Designing a minibinder against the acetylase RimI

The target is ribosomal protein S18 acetylase RimI, from Streptomycetaceae.

Target sequence: MAGRELRFAAYAPRPDARPDARPDPVSAVLAEATEEDVPVLGELQARARGGAAGDWADSIRRALGRRQSLVVTAKIAGEAVGYANAEFLPEHPVDRAPAGYYLTGVTVDPDWRRRGIATLLTRRRMDWIRERDAAVWCFVSARNGASLDLHRDLGFRRERPGASFQGVEFAGGEGWLLRADPPRA

Starting binder sequence: MKKQTKILWGYLKIEDGLRLTYILAIEIEDGKVKKVTVYVSLKYPLEFKTVEEAKEYLRKTYGVDFK

This is the structural model for those sequences.
């Protein structure tokens, strides 16, 4: 029964590759996930991160059941090639990362990476949070300059440093809590 | 009325230079467990009625072993 690795649906923020100057054109459709998507997204995550597709599917299904949670898919020709999560999280009881909407994961099929899909999913999640008139929260390792640059370009600013945010600790002992305010309506 | 919260915590795994954690926050009132909240990194916390249910969730989903 033991032996299953940690299985978070796009759980930890992953360092994104630097955006291509001009990503390949894709005909991607972004949409909020439905129950019909759950098994395919579970399998996508298992391919991307290992683990059992059923466990990923259960996690995704729980997120679909919550009003302050977004699961968004990216599909090309009807096939899911990525998905991402945003979620309202309460203040963390230990590291005191603030309550708010967090970018909680992004997964792109390895065969479809470096096409700008992760950036599209990120902007879509930020838009959804903006519709709720709220700041977007995330965090990045202080060692990951490329990700810090990317998030700055997306409108994030550094709120504060810390060893942990929302229960995630950084190698090297330091990360940055990032905040993007909604654009003016 | 006597209220207290017990905290159990640990590490789940290292992924991409990040260390992921879990926390059980056990709320006790007048000697009785009233609520157990499980915090797992970047996930919305889940509430359980008993410590046993919370531990079983962590065991089944994340392979955490409790004594």
């Amino acid at each position: 029964m033991a032996g299953r690795e940690l299985r978070f649906a796009a759980y930890a923020p992953r360092p994104d590759a630097r955006p291509d100057a001009r990503p390949d054109p894709v005909s991607a459709v972004l949409a909020e996930a439905t129950e019909e998507d759950v098994p395919v997204l579970g399998e996508l995550q298992a391919r991307a991160r290992g683990g059992a597709a059923g466990d990923w599917a259960d996690s995704i299904r729980r997120a679909l059941g919550r009003r302050q949670s977004l699961v968004v898919t990216a599909k090309i020709a009807g096939e899911a090639v990525g998905y991402a999560n945003a979620e309202f999280l309460p203040e963390h009881p230990v590291d005191r990362a603030p309550a708010g909407y967090y970018l909680t994961g992004v997964t792109v099929d390895p065969d479809w990476r470096r096409r700008g899909i992760a950036t599209l999913l990120t902007r879509r999640r930020m838009d959804w949070i903006r519709e709720r008139d709220a700041a977007v929260w995330c965090f990045v390792s202080a060692r990951n300059g490329a990700s810090l640059d990317l998030h700055r370009d997306l409108g994030f600013r550094r709120e504060r440093p810390g060893a942990s945010f929302q229960g995630v600790e950084f190698a090297g002992g330091e990360g940055w809590l990032l905040r993007a305010d909604p654009p003016r309506a | 009325m006597k209220k207290q919260t017990k905290i159990l915590w640990g590490y789940l795994k290292i992924e991409d230079g990040l260390r992921l954690t879990y926390i059980l926050a056990i709320e006790i009132e007048d000697g009785k467990v009233k609520k157990v909240t499980v915090y797992v990194s970047l996930k919305y916390p889940l509430e359980f009625k008993t410590v046993e249910e919370a531990k079983e969730y962590l065991r089944k989903t994340y392979g955490v072993d409790f004594k």

All structures and outcomes here are computed predictions, and none rests on a measured affinity.

The binder mutation Trp9Ala is predicted to be advantageous. Position 9 lies in the first strand, where neither the bulky indole nor the methyl group makes lasting contact with RimI, so the contacts do not explain the gain. This mutant becomes the parent, the design on which further mutations are made.

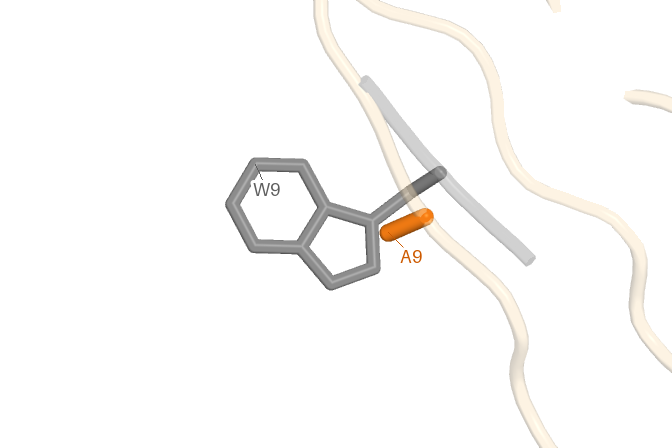
Trp9Ala, with the old side chain gray and the new one orange; target residues, blue in close-ups, are too distant to appear. The close-ups each come from a single predicted structure, whose polar contacts are dashed; the text goes by what most predictions agree on, which may be fewer bonds.

Leu18Lys, in the second strand, is predicted to be severely damaging. Leucine rests against target Val168 and Phe170, whereas lysine finds no stable partner. The binder shifts, breaking the hydrogen bond from its Tyr11 to target Glu169 and the salt bridge from its Asp16 to target Arg14. A charged side chain probably suits this nonpolar patch poorly, and leucine stays.

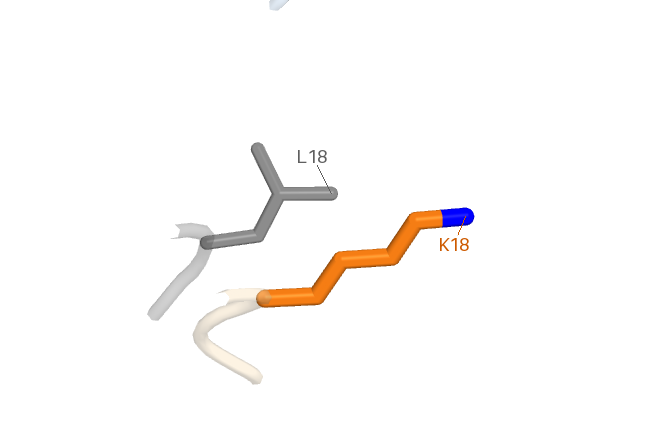
Leu18Lys, with the old binder laid onto the new pose and no target residue near enough to draw.

Another severely damaging prediction comes with the loop mutation Leu42His. Leucine nestles among target Tyr11, Thr104, Phe139 and Val168. Histidine keeps the backbone hydrogen bond to target Gln166 and adds a bond to the Thr104 backbone, but packs only against Val168. The binder moves, and its Asp16 and Lys43 lose target Arg14 and Ser59, respectively. A polar bond apparently cannot replace the hydrophobic fit, so leucine is kept.

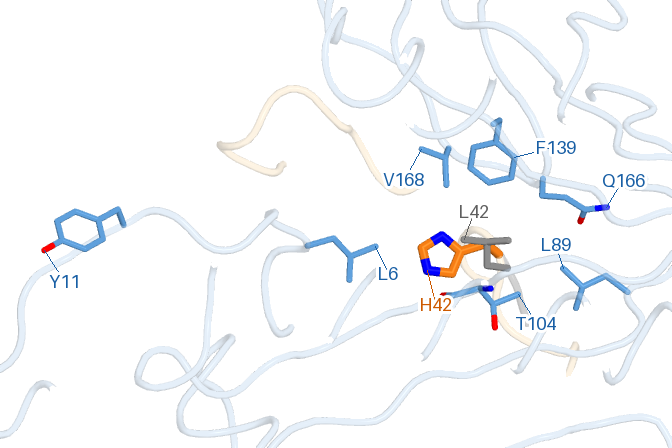
Leu42His among target residues including Tyr11, Thr104, Phe139, Gln166 and Val168.

Leu20Val, in the second strand, is also predicted to be strongly damaging. Leucine reaches target Phe8 and Val168, while valine only grazes target Tyr11 and Gly167. The pose changes, and binder Tyr62 leaves Phe8. Since both side chains are nonpolar, reach or shape is the likely problem. The parent retains Leu20.

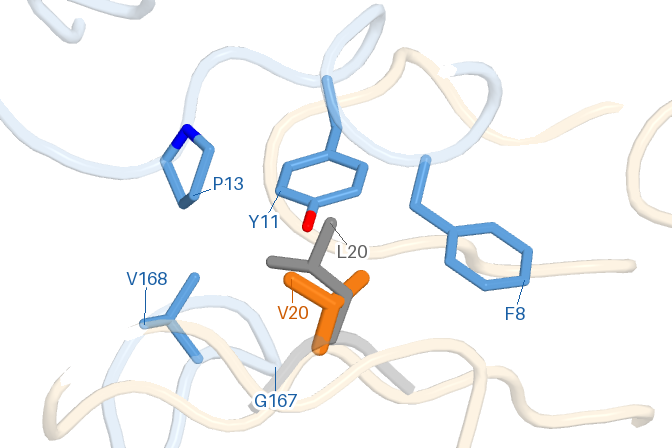
Leu20Val with target Phe8, Tyr11, Pro13, Gly167 and Val168.

Further along that strand, Ile23Ala is predicted to be advantageous. Isoleucine leans on target Val94, whereas alanine just brushes Pro93 and Val94. Binder Thr21 now packs against target Gly167, although some packing on target Phe8, Arg14 and Pro90 is lost. The smaller residue may let the strand settle more comfortably. Ala23 joins Ala9 in the parent.

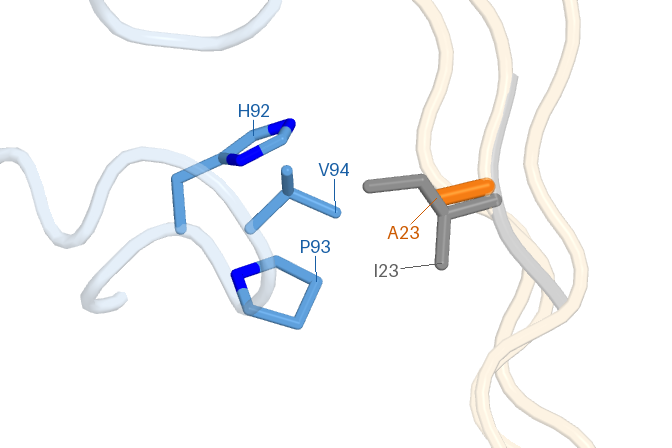
Ile23Ala beside target His92, Pro93 and Val94.

The loop mutant Tyr44Glu is predicted to be severely damaging. Tyrosine lies against target Arg66, Glu87 and Leu89. Glutamate forms a salt bridge with Arg66 but brings its negative charge close to Glu87, and binder Leu42 loses target Thr104. Repulsion plausibly outweighs the new attraction, and the mutation is dropped.

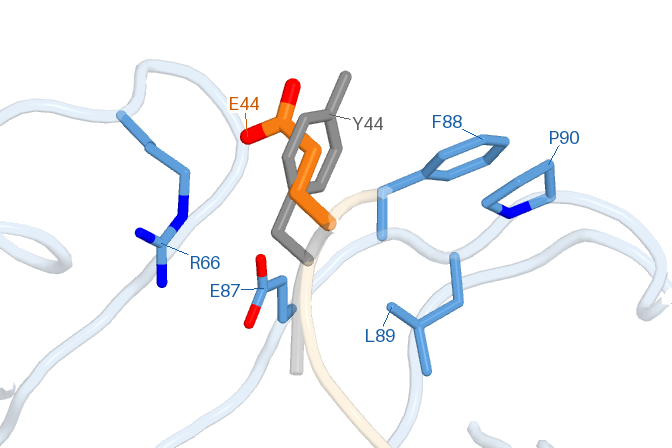
Tyr44Glu with target Arg66, Glu87, Phe88, Leu89 and Pro90.

For Leu18Tyr, the predicted effect is strongly damaging. The parent's leucine covers target Val168 and Phe170, but the mutant cannot be placed reliably, so its contacts are unknown. Together with the lysine result, this suggests that the patch prefers a nonpolar side chain of moderate size. Leu18 remains.

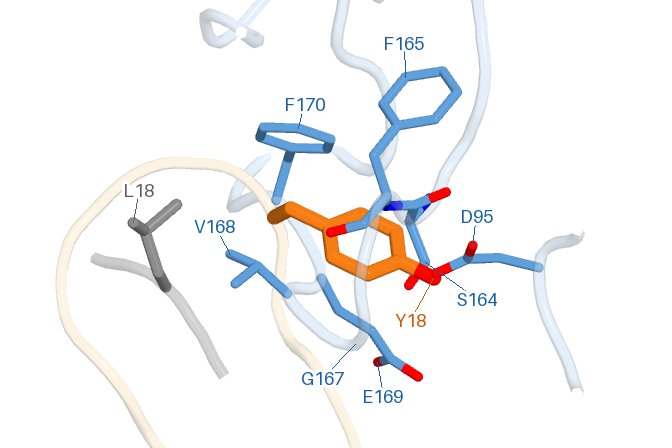
Leu18Tyr laid onto the parent's pose, near target residues including Phe165, Val168 and Phe170.

Tyr44Trp is predicted to be tolerated, with no real change from the parent. The larger ring keeps target Arg66 and Leu89 and trades Glu87 for Phe88 and Pro90, while binder Arg19 stops packing against target Glu169. Extra aromatic surface seems to bring no net benefit, and tyrosine stays.

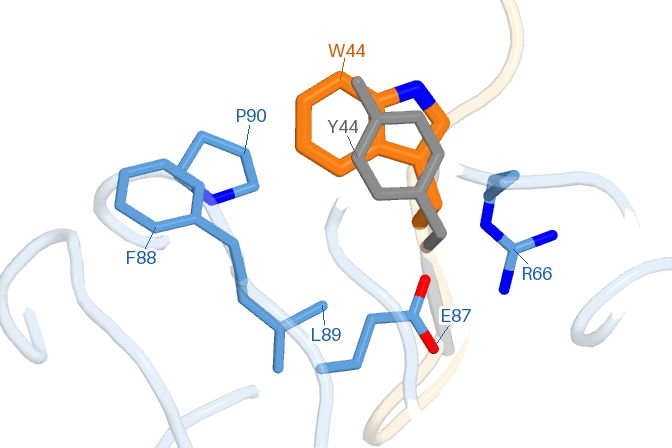
Tyr44Trp beside target Arg66 and the stretch from Glu87 to Pro90.

Removing the ring with Tyr44Ala is likewise predicted to be tolerated. Alanine still touches target Arg66 but gives up Glu87 and Leu89, which suggests that the ring's packing contributes little. With no gain, the parent is unchanged.

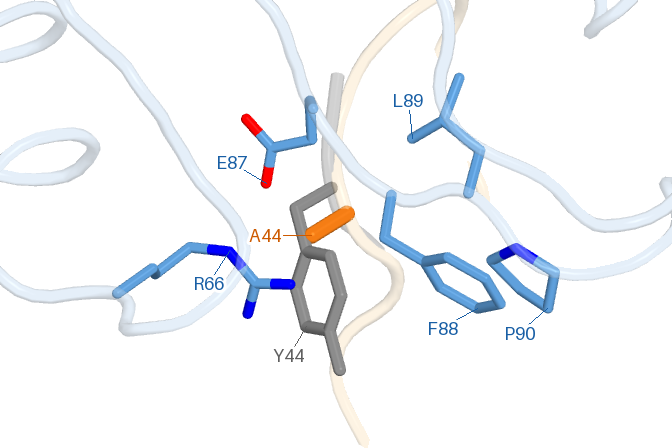
Tyr44Ala with target Arg66, Glu87, Phe88, Leu89 and Pro90.

Next door in the loop, Lys43His is tolerated in the prediction. Lysine donates a hydrogen bond to target Ser59, whereas histidine only skims Ser59 and Leu89. That bond appears dispensable, but histidine offers no advantage and is not adopted.

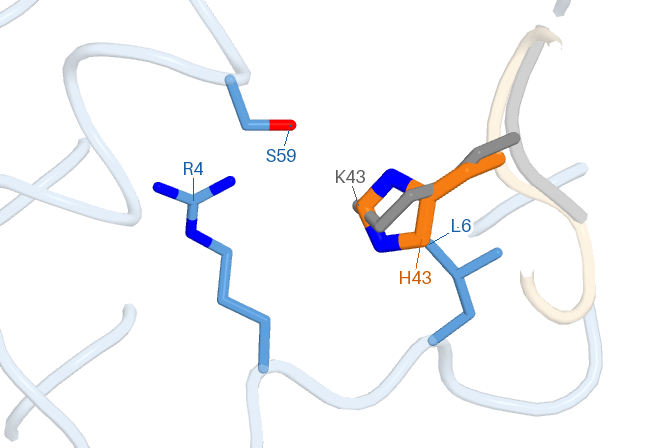
Lys43His with target Arg4, Leu6 and Ser59.

Tyr11Phe, in the binder's first strand, is predicted to be tolerated. Tyrosine packs against target Glu169 and hydrogen-bonds to it. Phenylalanine, lacking the hydroxyl, has no persistent contact, and binder Thr21 loses its packing against target Gly167. These interactions seem to add little overall. The parent keeps tyrosine.

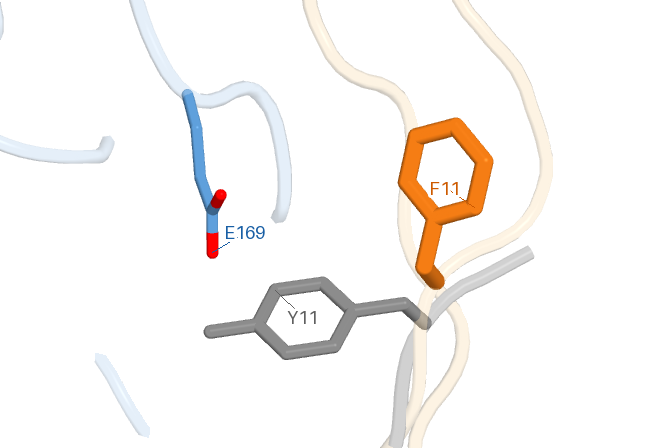
Binder Tyr11Phe beside target Glu169.

The prediction for the loop mutation Asp16Leu is neutral. In this parent, aspartate has no steady partner on RimI, and leucine finds none either, which may be why losing the charge is tolerated. Asp16 is retained.

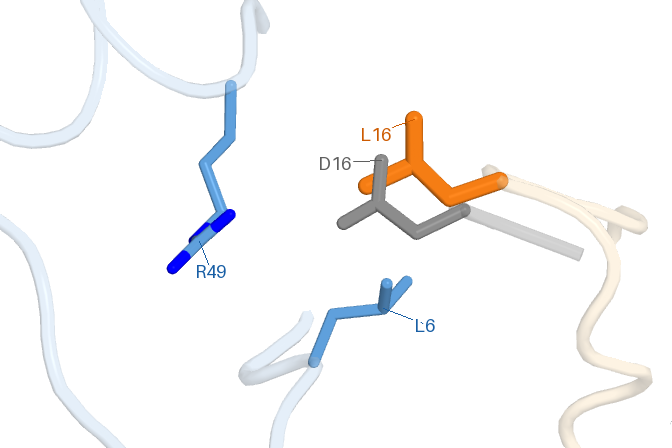
Asp16Leu with target Leu6 and Arg49.

Binder Tyr11Lys is predicted to be advantageous. A salt bridge to target Glu169 replaces tyrosine's hydrogen bond and packing, and binder Tyr39 gains contact with target His92. Since tyrosine and phenylalanine perform alike, the likely benefit is a positive charge facing the carboxylate. Lys11 is carried forward with Ala9 and Ala23.

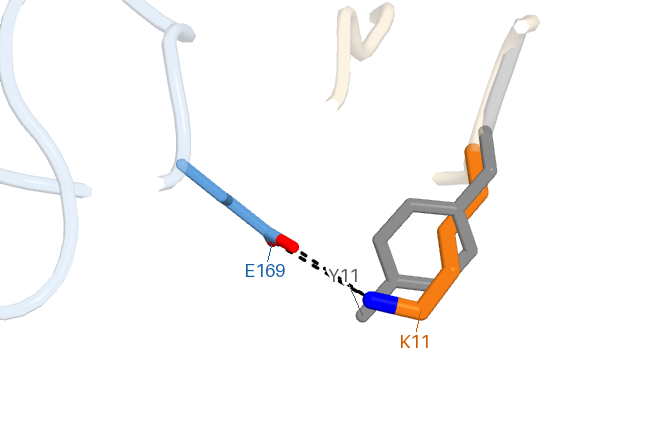
Binder Tyr11Lys beside target Glu169.

On this new parent, Tyr44Ala is again predicted to be tolerated. Tyrosine touches target Arg66 and Glu87, while alanine keeps only Arg66, and binder Tyr39 loses target His92. Neither lost contact seems essential, and the parent stays as it is.

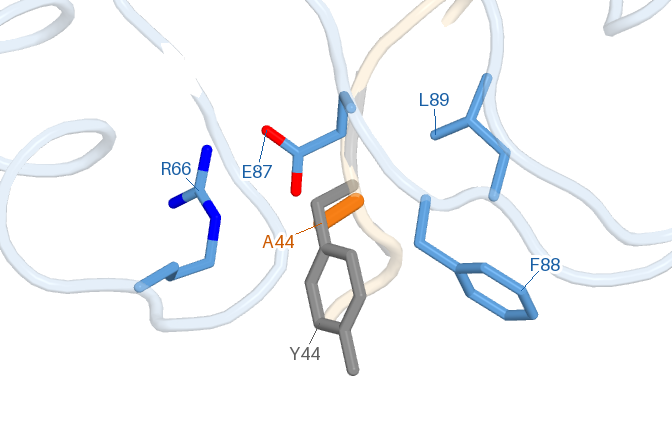
Tyr44Ala with target Arg66, Glu87, Phe88 and Leu89.

Gly17Ile, in the loop before the second strand, is predicted to be damaging. Glycine makes a backbone hydrogen bond with target Ala171, which isoleucine gives up while packing against target Glu5. Binder Leu18 loses target Phe170, and binder Lys43 comes near the like charge of target Arg7. A branched residue may resist a backbone shape that glycine adopts easily. Glycine is kept.

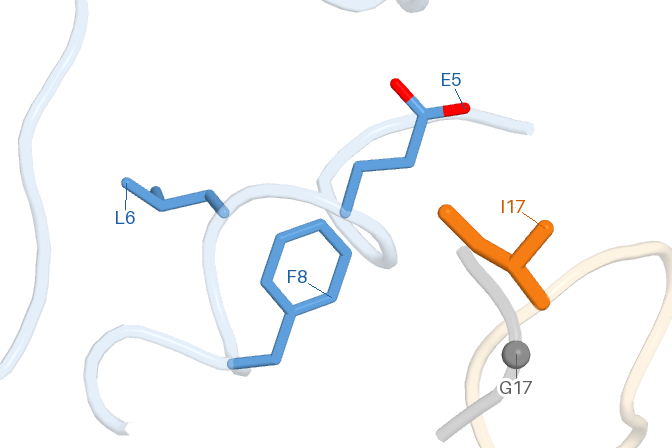
Gly17Ile with target Glu5, Leu6 and Phe8.

Tyr44Leu is predicted to be severely damaging and is not adopted. Tyrosine rests on target Arg66 and Glu87, but no trustworthy pose emerges with leucine. The contacts do not explain this, given that both smaller alanine and larger tryptophan are tolerated.

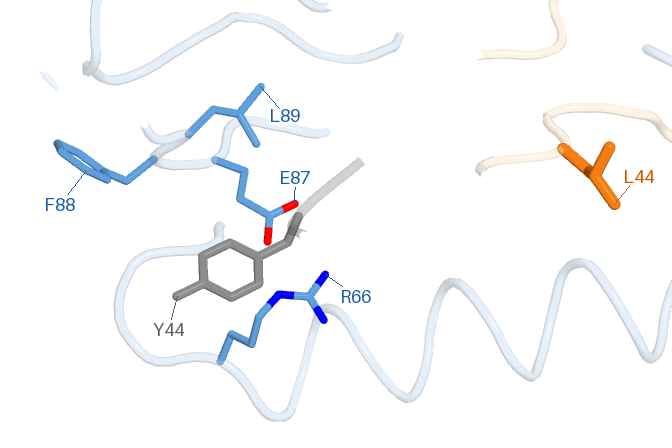
Tyr44Leu laid onto the parent's pose, with target Arg66, Glu87, Phe88 and Leu89.

At the same position, Tyr44Pro is predicted to be tolerated. Proline preserves packing against target Arg66 and Glu87 and adds Leu89, while binder Tyr39 loses target His92. The loop apparently accepts proline's constrained backbone, but without a gain, tyrosine stays.

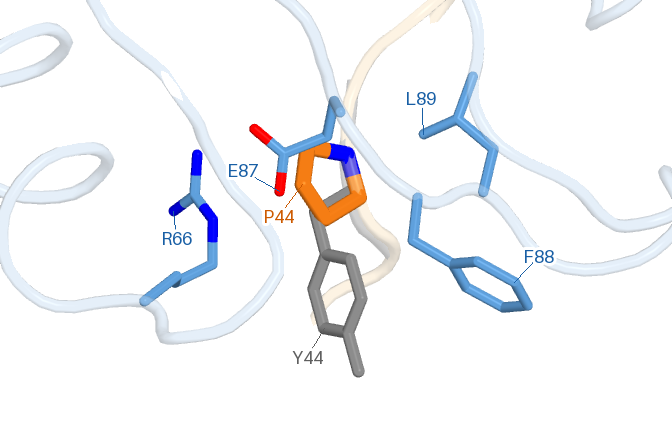
Tyr44Pro with target Arg66, Glu87, Phe88 and Leu89.

The best design overall combines Trp9Ala, Tyr11Lys and Ile23Ala. It is predicted to be far better than the start, with a confidently modelled interface.

Final binder sequence: MKKQTKILAGKLKIEDGLRLTYALAIEIEDGKVKKVTVYVSLKYPLEFKTVEEAKEYLRKTYGVDFK

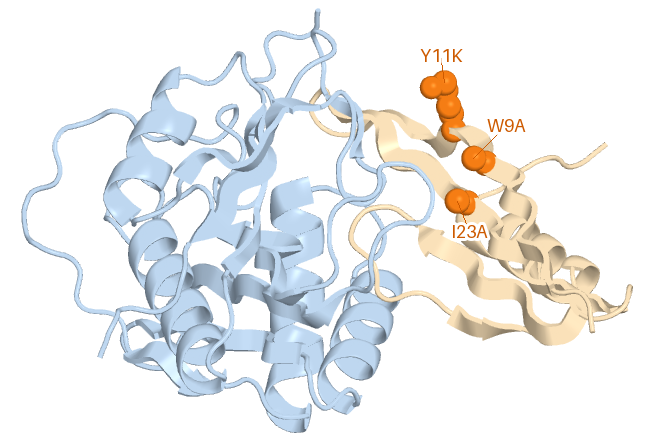
The final complex, with RimI pale blue, the binder pale orange and the side chains changed by Trp9Ala, Tyr11Lys and Ile23Ala as orange spheres.

The predictions favor a binder that pairs its backbone with RimI from Gln166 to Ala171. Binder Gly17, Arg19, Thr21 and Leu42 hydrogen-bond to the backbone of target Ala171, Glu169, Gly167 and Gln166, respectively. Leucines supply the hydrophobic fit, with binder Leu18 against target Val168 and Phe170, and binder Leu42 against target Thr104, Phe139 and Val168. Leucine is also favored over valine at binder position 20, although it is not among the final design's steady contacts.

Around this core, the models prefer lysine at binder position 11 to meet target Glu169, and alanine at positions 9 and 23. Binder positions 16 and 43 accept the substitutions tried, and position 44 accepts tyrosine, tryptophan, alanine or proline. The predictions argue against charged or bulkier polar replacements for binder Leu18 and Leu42, shortening Leu20, isoleucine in place of Gly17, and either glutamate or leucine at position 44, beside target Glu87.